# Side-chain substitutions in a helical minibinder against ElaA

The site on the protein ElaA posed a problem of mixed chemistry. Its strands and loops presented tyrosine, valine and proline side chains, which favor burial, among aspartates and glutamates, which need water or polar partners. A binder had to accommodate both.

Target sequence: MIDWQDLHNSELNVSQLYALLQLRCAVFVVEQNCPYQDIDGDDLVGENRHILGWQNGELVAYARILKSDDDLEPVVIGRVIVSKAWRGEKVGQQLMNKTLESCARYWPGKPIYLGAQAHLQNFYHSFGFTPVTEIYEEDGIPHIGMAREVIQA

Starting 94-residue minibinder: SRRAEIEARKARIMKVKKNEMRADIARIVREGATSLSDEDRRRALSFLLLQSHHLMRQVKKRNRRYDLTPAELEAAIDEMRAATLAKIKEMLAQ

Here is the predicted structure of the unmutated complex.
Amino acid sequence: MIDWQDLHNSELNVSQLYALLQLRCAVFVVEQNCPYQDIDGDDLVGENRHILGWQNGELVAYARILKSDDDLEPVVIGRVIVSKAWRGEKVGQQLMNKTLESCARYWPGKPIYLGAQAHLQNFYHSFGFTPVTEIYEEDGIPHIGMAREVIQA
Amino acid sequence: SRRAEIEARKARIMKVKKNEMRADIARIVREGATSLSDEDRRRALSFLLLQSHHLMRQVKKRNRRYDLTPAELEAAIDEMRAATLAKIKEMLAQ
Repeated sequence: MIDWQDLHNSELNVSQLYALLQLRCAVFVVEQNCPYQDIDGDDLVGENRHILGWQNGELVAYARILKSDDDLEPVVIGRVIVSKAWRGEKVGQQLMNKTLESCARYWPGKPIYLGAQAHLQNFYHSFGFTPVTEIYEEDGIPHIGMAREVIQA
Repeated sequence: SRRAEIEARKARIMKVKKNEMRADIARIVREGATSLSDEDRRRALSFLLLQSHHLMRQVKKRNRRYDLTPAELEAAIDEMRAATLAKIKEMLAQ
């Protein structure tokens, strides 16, 4: 059973921050062989939040939630990761459920946006996301912007 | 510092351009909405405002990658805005 944390960026301790950055580096930079600046300045500012999933003291799942103070901006989900060893165990569904619960708790009624890798459209569609942009290339990988309208029915 | 001044100038440019694009989108929806219900106009506006959000994400990524000058940033936003607004008008004409 995965232990889930939903943390405001000010609640992160050094070990949690190190773990999430290490997982992001391992997946987005090393595994995907895409050198880019993953630490983009958005991790420790404003009301941004981090969803961490732990198994036996190891971080196995992660997502980042961004929201600016601009009321017209959507909530943005990004950096969605399930570690390689845990893929295919329904962990991605649990991660998205916890992430969407956080969005609903802290920003009820706000639209949610994410830039999906194009091959994951059906996965995100199962959570109510639909395409809102054309396909675009991001770091050499095709992406599509997807959004989910009002969370509270 | 000079770096802080440059970054503040870029932030102001992005804020101003974002608000200008939002105003253009709102105007386009109002002018094209005579046959739409109030609810459909709100949905169209919400969808089209996501286009400005996407544009600004792409602008921020380009600036982070290339460390654009304020002038280069402004030009990049103007180019992408023109293309985006043209696409929005095309979508509404259908």

All structures and changes in binding described here were predicted computationally, and none was measured. In each round, a script made one substitution in the running best, initially the starting design, and only improvements were carried forward.

## 1. Arginine 22 to methionine

Arg22, in the binder's first helix, formed salt bridges with target Asp70 and Glu73 and lay against Leu72. With methionine there, the predicted interaction was undermined. Met22 kept only the Leu72 contact. New packing elsewhere, against target Tyr113 and Val76, apparently did not repay the lost charge pairing.

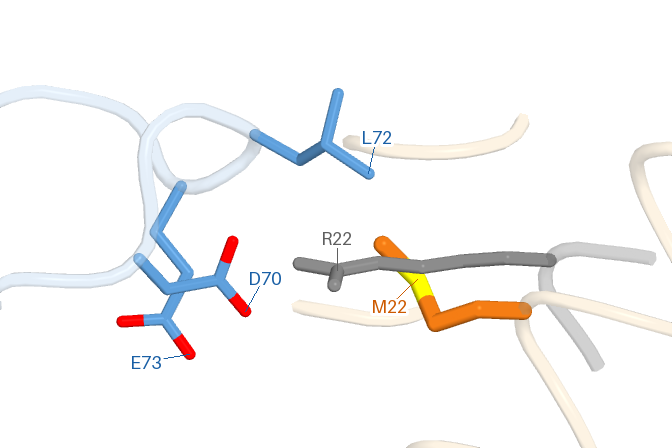
Arginine 22 to methionine, with the old side chain gray, the new one orange, and target Asp70, Leu72 and Glu73 blue. Only one of the repeated predictions is pictured each time, with dashes for its possible hydrogen bonds; only those that persist from model to model count as bonds in the text.

## 2. Phenylalanine 47 to leucine

Phe47, in the binder's second helix, rested on target Val132. Compared with the running best, the computed outcome for leucine was a wash. Leu47 only grazed Val132, suggesting that close packing here contributed little.

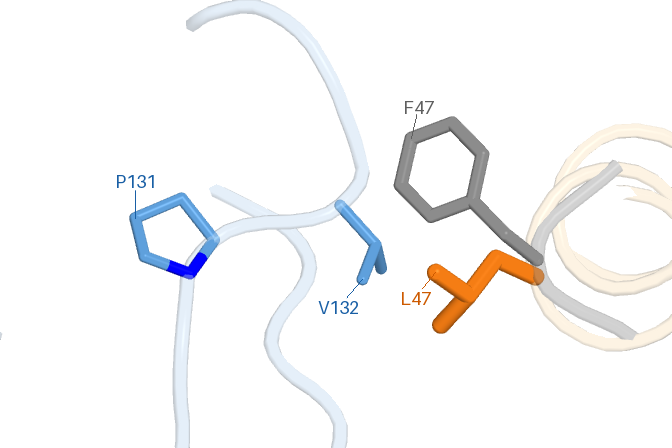
Phenylalanine 47 to leucine, beside target Pro131 and Val132.

## 3. Leucine 50 to isoleucine

Binder Leu50, in the second helix, sat against target Pro74. Isoleucine lowered the predicted affinity. Ile50 touched target Tyr113 instead of Pro74, and binder Arg57 lost its own contact with that tyrosine. Branching nearer the backbone probably placed the same hydrophobic bulk less usefully.

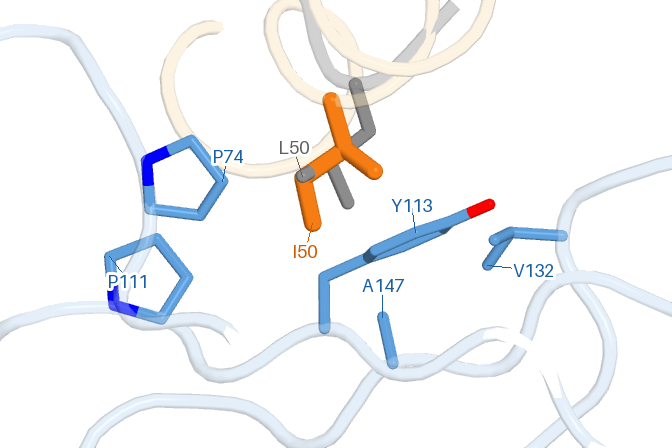
Leucine 50 to isoleucine, among target Pro74, Tyr113, Val132 and Ala147.

## 4. Phenylalanine 47 to tyrosine

This substitution added a hydroxyl to the binder ring that met target Val132. The modelled interaction was undisturbed. Tyr47 kept that contact, and its hydroxyl seemingly found no partner on the target.

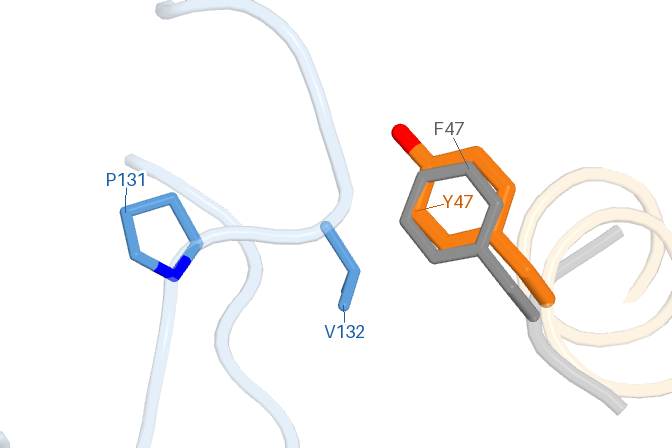
Phenylalanine 47 to tyrosine, near target Pro131 and Val132.

## 5. Leucine 50 to phenylalanine

An aromatic ring replaced the binder leucine that touched target Pro74. The predicted result was neither gain nor loss, so Leu50 stayed. Phe50 retained Pro74 and also reached target Pro111, Tyr113, Val132, Ala147 and Glu149, while polar contacts formed elsewhere. Together with the isoleucine result, this suggested that covering Pro74 mattered more than widening the footprint.

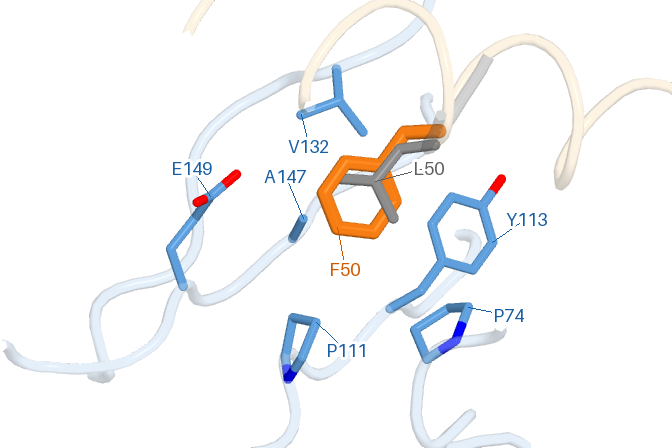
Leucine 50 to phenylalanine, with target Pro74, Pro111, Tyr113, Val132, Ala147 and Glu149.

## 6. Arginine 22 to asparagine

A short, neutral amide replaced the binder arginine paired with target Asp70 and Glu73. Relative to the running best, the expected affinity fell. Like methionine, Asn22 touched only target Leu72, implying that polarity alone could not replace arginine's charge and reach.

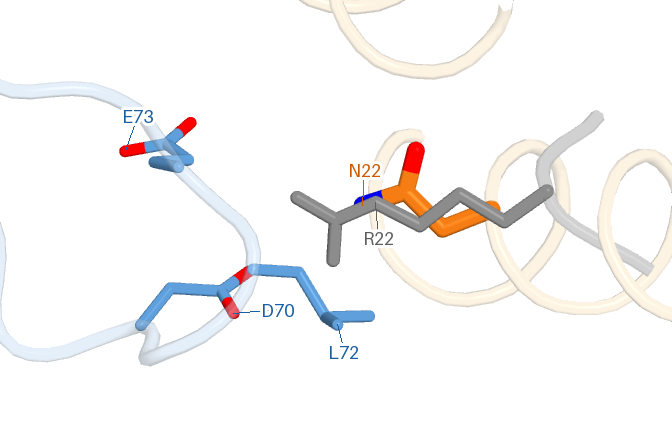
Arginine 22 to asparagine, beside target Asp70, Leu72 and Glu73.

## 7. Histidine 53 to arginine

His53, in the binder's second helix, lay against target Pro74 and Tyr113. Arginine severely undermined the predicted interaction. The complex could not be modelled reliably, leaving no contacts to interpret. A long, charged side chain may have been ill suited to a surface made of rings.

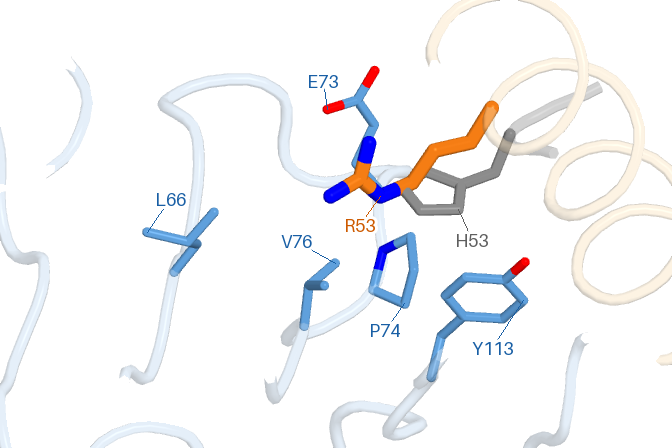
Histidine 53 to arginine, with target Glu73, Pro74, Val76 and Tyr113.

## 8. Lysine 61 to histidine

Lys61, further along the binder's second helix, lay alongside target Glu138 in a salt bridge. Histidine came out about level with the running best in computed binding. His61 stayed against Glu138 and hydrogen-bonded to it and to target Asp139, while binder Gln58 lost contact with target Tyr136. The gains and losses plausibly cancelled.

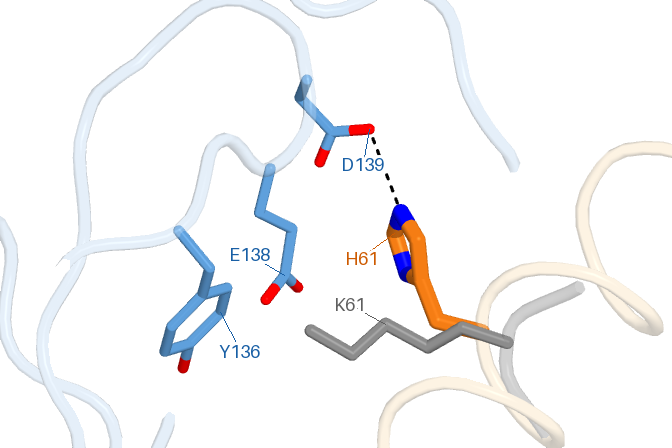
Lysine 61 to histidine, near target Tyr136, Glu138 and Asp139.

## 9. Histidine 54 to asparagine

Binder His54, also in the second helix, hydrogen-bonded to target Tyr113 and touched Thr133 and Tyr136. Asparagine lowered the predicted affinity sharply. Asn54 preserved the hydrogen bond and rested against Tyr113 and Thr133, but no longer reached Tyr136. The histidine ring therefore seemed to supply packing that a small amide could not.

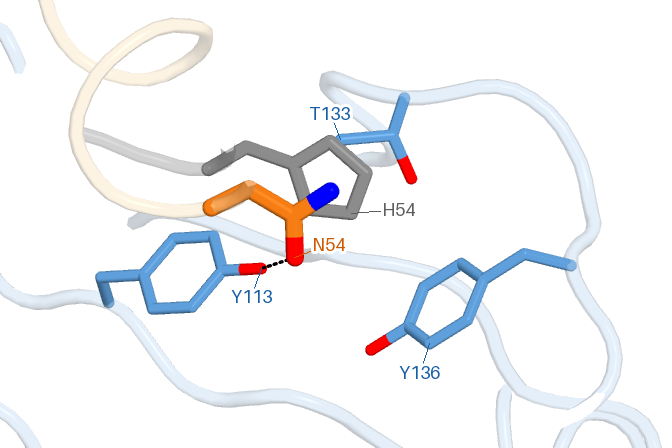
Histidine 54 to asparagine, among target Tyr113, Thr133 and Tyr136.

## 10. Arginine 57 to lysine

Binder Arg57, a helical turn further on, leaned on target Tyr113. The change to lysine weakened the modelled interaction. Lys57 merely brushed target Tyr113 and Gly115. Since the charge was conserved, the likely loss was arginine's flat guanidinium group, which packs well against aromatic rings.

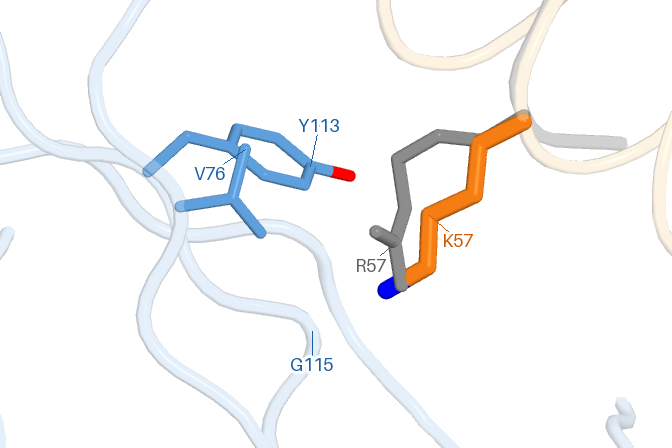
Arginine 57 to lysine, with target Val76, Tyr113 and Gly115.

## 11. Glutamine 58 to phenylalanine

The neighboring binder residue, Gln58, contacted target Tyr136. Against the running best, the predicted outcome for phenylalanine was a loss. Phe58 made no lasting contact with the target, perhaps because a rigid ring could not settle where the flexible glutamine had.

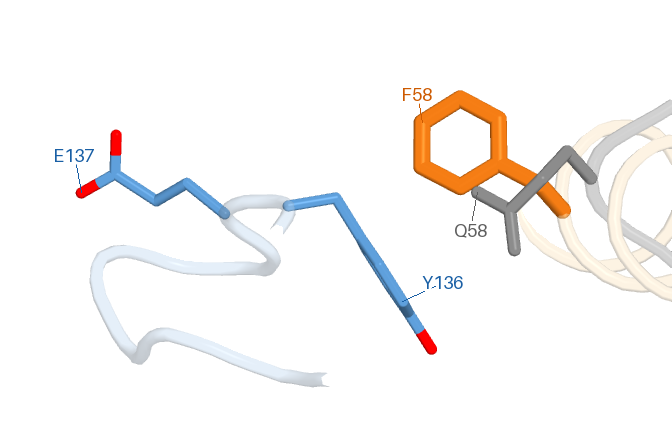
Glutamine 58 to phenylalanine, beside target Tyr136 and Glu137.

## 12. Glutamine 58 to tryptophan

A larger ring next replaced the same glutamine beside target Tyr136. The computed affinity dropped far below that of the running best. No dependable bound arrangement emerged, so contacts could not explain the result, although both substitutions suggested that this position tolerated aromatic bulk poorly.

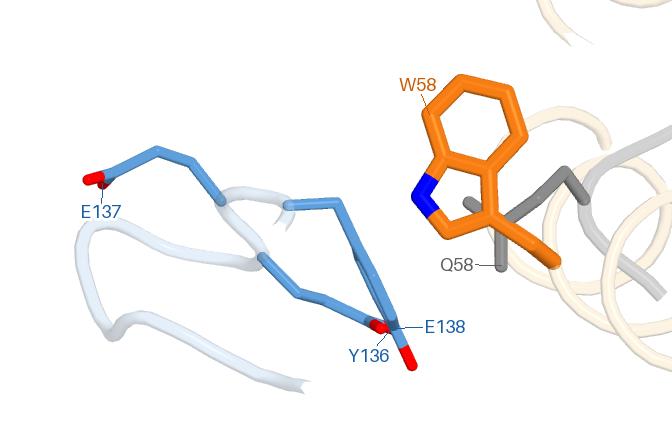
Glutamine 58 to tryptophan, near target Tyr136, Glu137 and Glu138.

## 13. Lysine 18 to alanine

Lys18, in the binder's first helix, formed salt bridges with target Asp70 and Glu73. With alanine, the predicted interaction was reinforced, and this design became the running best.

Ala18 had no persistent target contact, but binder Ser46 gained a hydrogen bond to target Glu149, and binder Leu50 and His54 gained packing against target Ala147 and Tyr113, respectively. The lysine may have been redundant with binder Arg22, which engaged the same carboxylates, and its removal may have let the second helix seat better.

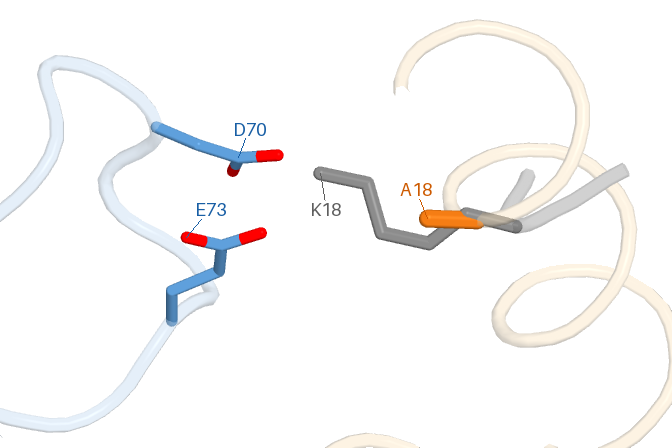
Lysine 18 to alanine, with target Asp70 and Glu73.

## 14. Arginine 64 to glutamate

In the Ala18 design, Arg64 of the second helix formed salt bridges with target Asp40 and Asp42. It also lay against Asp40 and hydrogen-bonded to its backbone. The computed outcome for glutamate was a large loss.

Glu64 did not engage the target, probably because like charges repelled. Binder Ser46 and Arg65 also lost their respective links to target Glu149 and Asp139, although binder His53 gained a hydrogen bond to target Glu73.

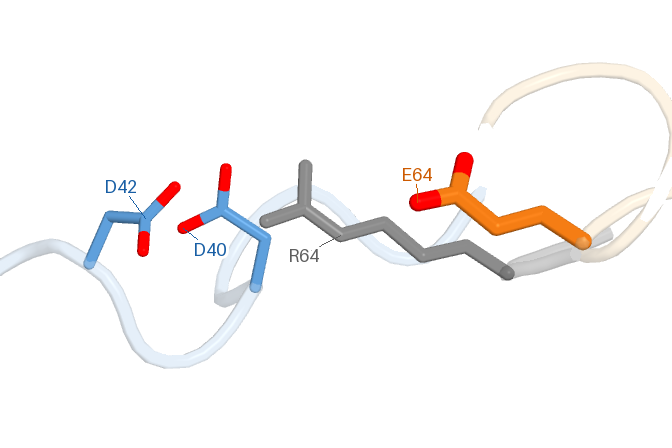
Arginine 64 to glutamate, beside target Asp40 and Asp42.

## 15. Histidine 53 to phenylalanine

Binder His53 still rested on target Pro74 and Tyr113. Phenylalanine raised the predicted affinity and joined Ala18 in the running best.

Phe53 kept both contacts and added target Glu73 and Val76. A larger, nonpolar ring probably covered this largely hydrophobic patch better than histidine or arginine could. That appeared to outweigh the loss of binder Lys60's salt bridge to target Asp42 and of binder Arg64's packing against target Asp40.

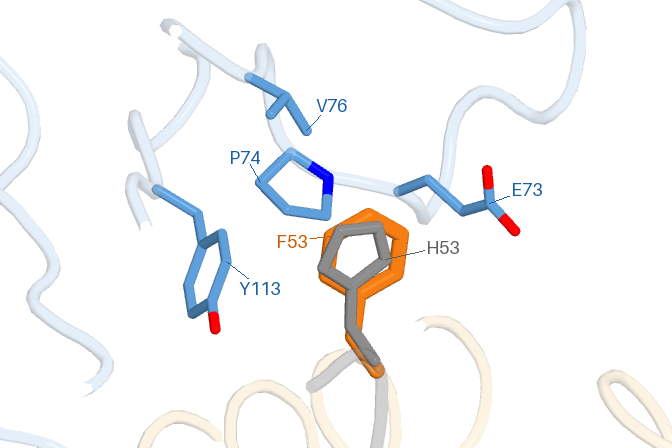
Histidine 53 to phenylalanine, among target Glu73, Pro74, Val76 and Tyr113.

## 16. Phenylalanine 47 to leucine

This substitution recurred in the design carrying Ala18 and Phe53, where Phe47 still touched target Val132. The modelled interaction was essentially unchanged, and Phe47 stayed. Leu47 sat against Val132 this time, again suggesting that an aromatic ring was optional here.

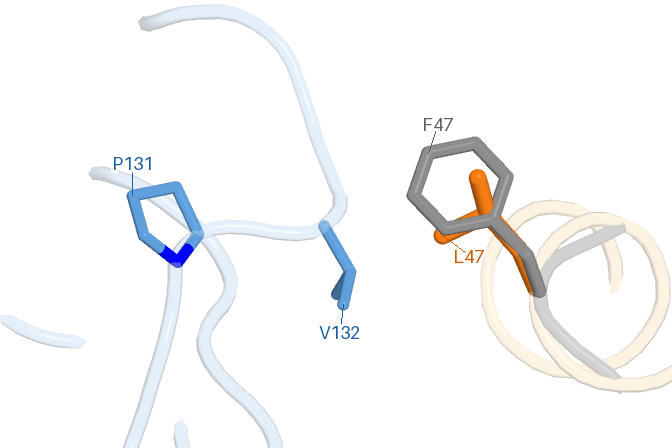
Phenylalanine 47 to leucine, with target Pro131 and Val132.

## 17. Arginine 30 to glutamate

Arg30, in the binder's first helix, had no stable partner on the target. The predicted outcome of reversing its charge was a wash. Glu30 likewise found no partner, which probably explained the contrast with the same reversal at binder position 64.

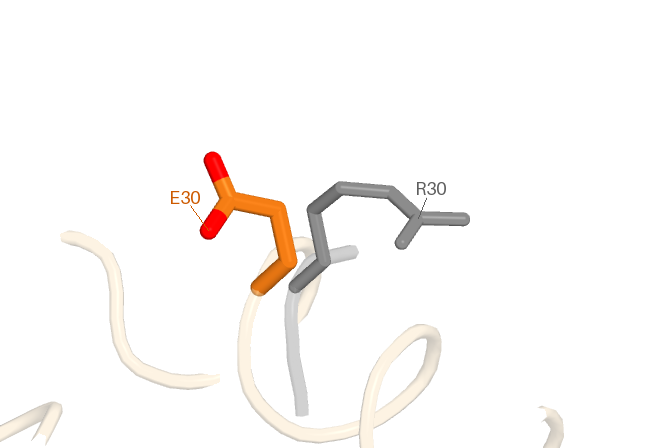
Arginine 30 to glutamate, with no target residue near enough to draw.

## The final design and the preferences of the site

The best design combined lysine 18 to alanine with histidine 53 to phenylalanine. It was predicted to bind far better than the starting design, and its interface was modelled with confidence.

Final sequence: SRRAEIEARKARIMKVKANEMRADIARIVREGATSLSDEDRRRALSFLLLQSFHLMRQVKKRNRRYDLTPAELEAAIDEMRAATLAKIKEMLAQ

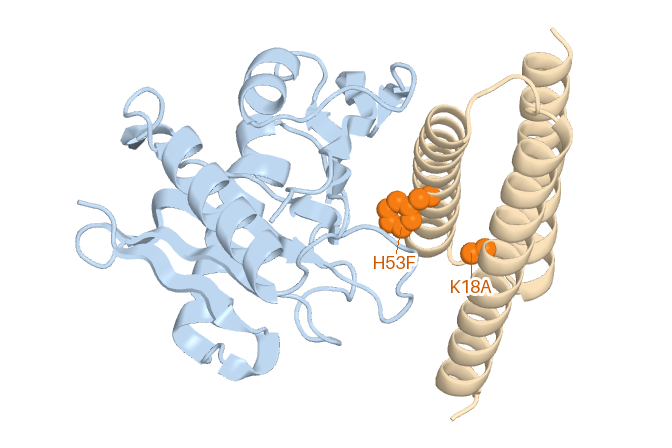
The final complex, with ElaA pale blue, the binder pale orange and the substituted side chains as orange spheres.

The predictions favored an interface carried by the binder's second helix. At its center they preferred leucine or phenylalanine at position 50, against target Pro74, and phenylalanine at 53, across Pro74, Val76 and Tyr113. Histidine at 54, arginine at 57 and glutamine at 58 suited the target's Tyr113 and Tyr136. Binder Gln51 hydrogen-bonded to the backbone of target Val132 but was never varied, while position 47 accepted phenylalanine, tyrosine or leucine.

Around this center, the predictions favored binder arginines at 22 and 64 facing the acidic loops, lysine or histidine at 61, and alanine over lysine at 18, despite the salt bridges given up. They disfavored neutral replacements at 22, isoleucine at 50, arginine at 53, asparagine at 54, lysine at 57, bulky aromatics at 58 and a negative charge at 64.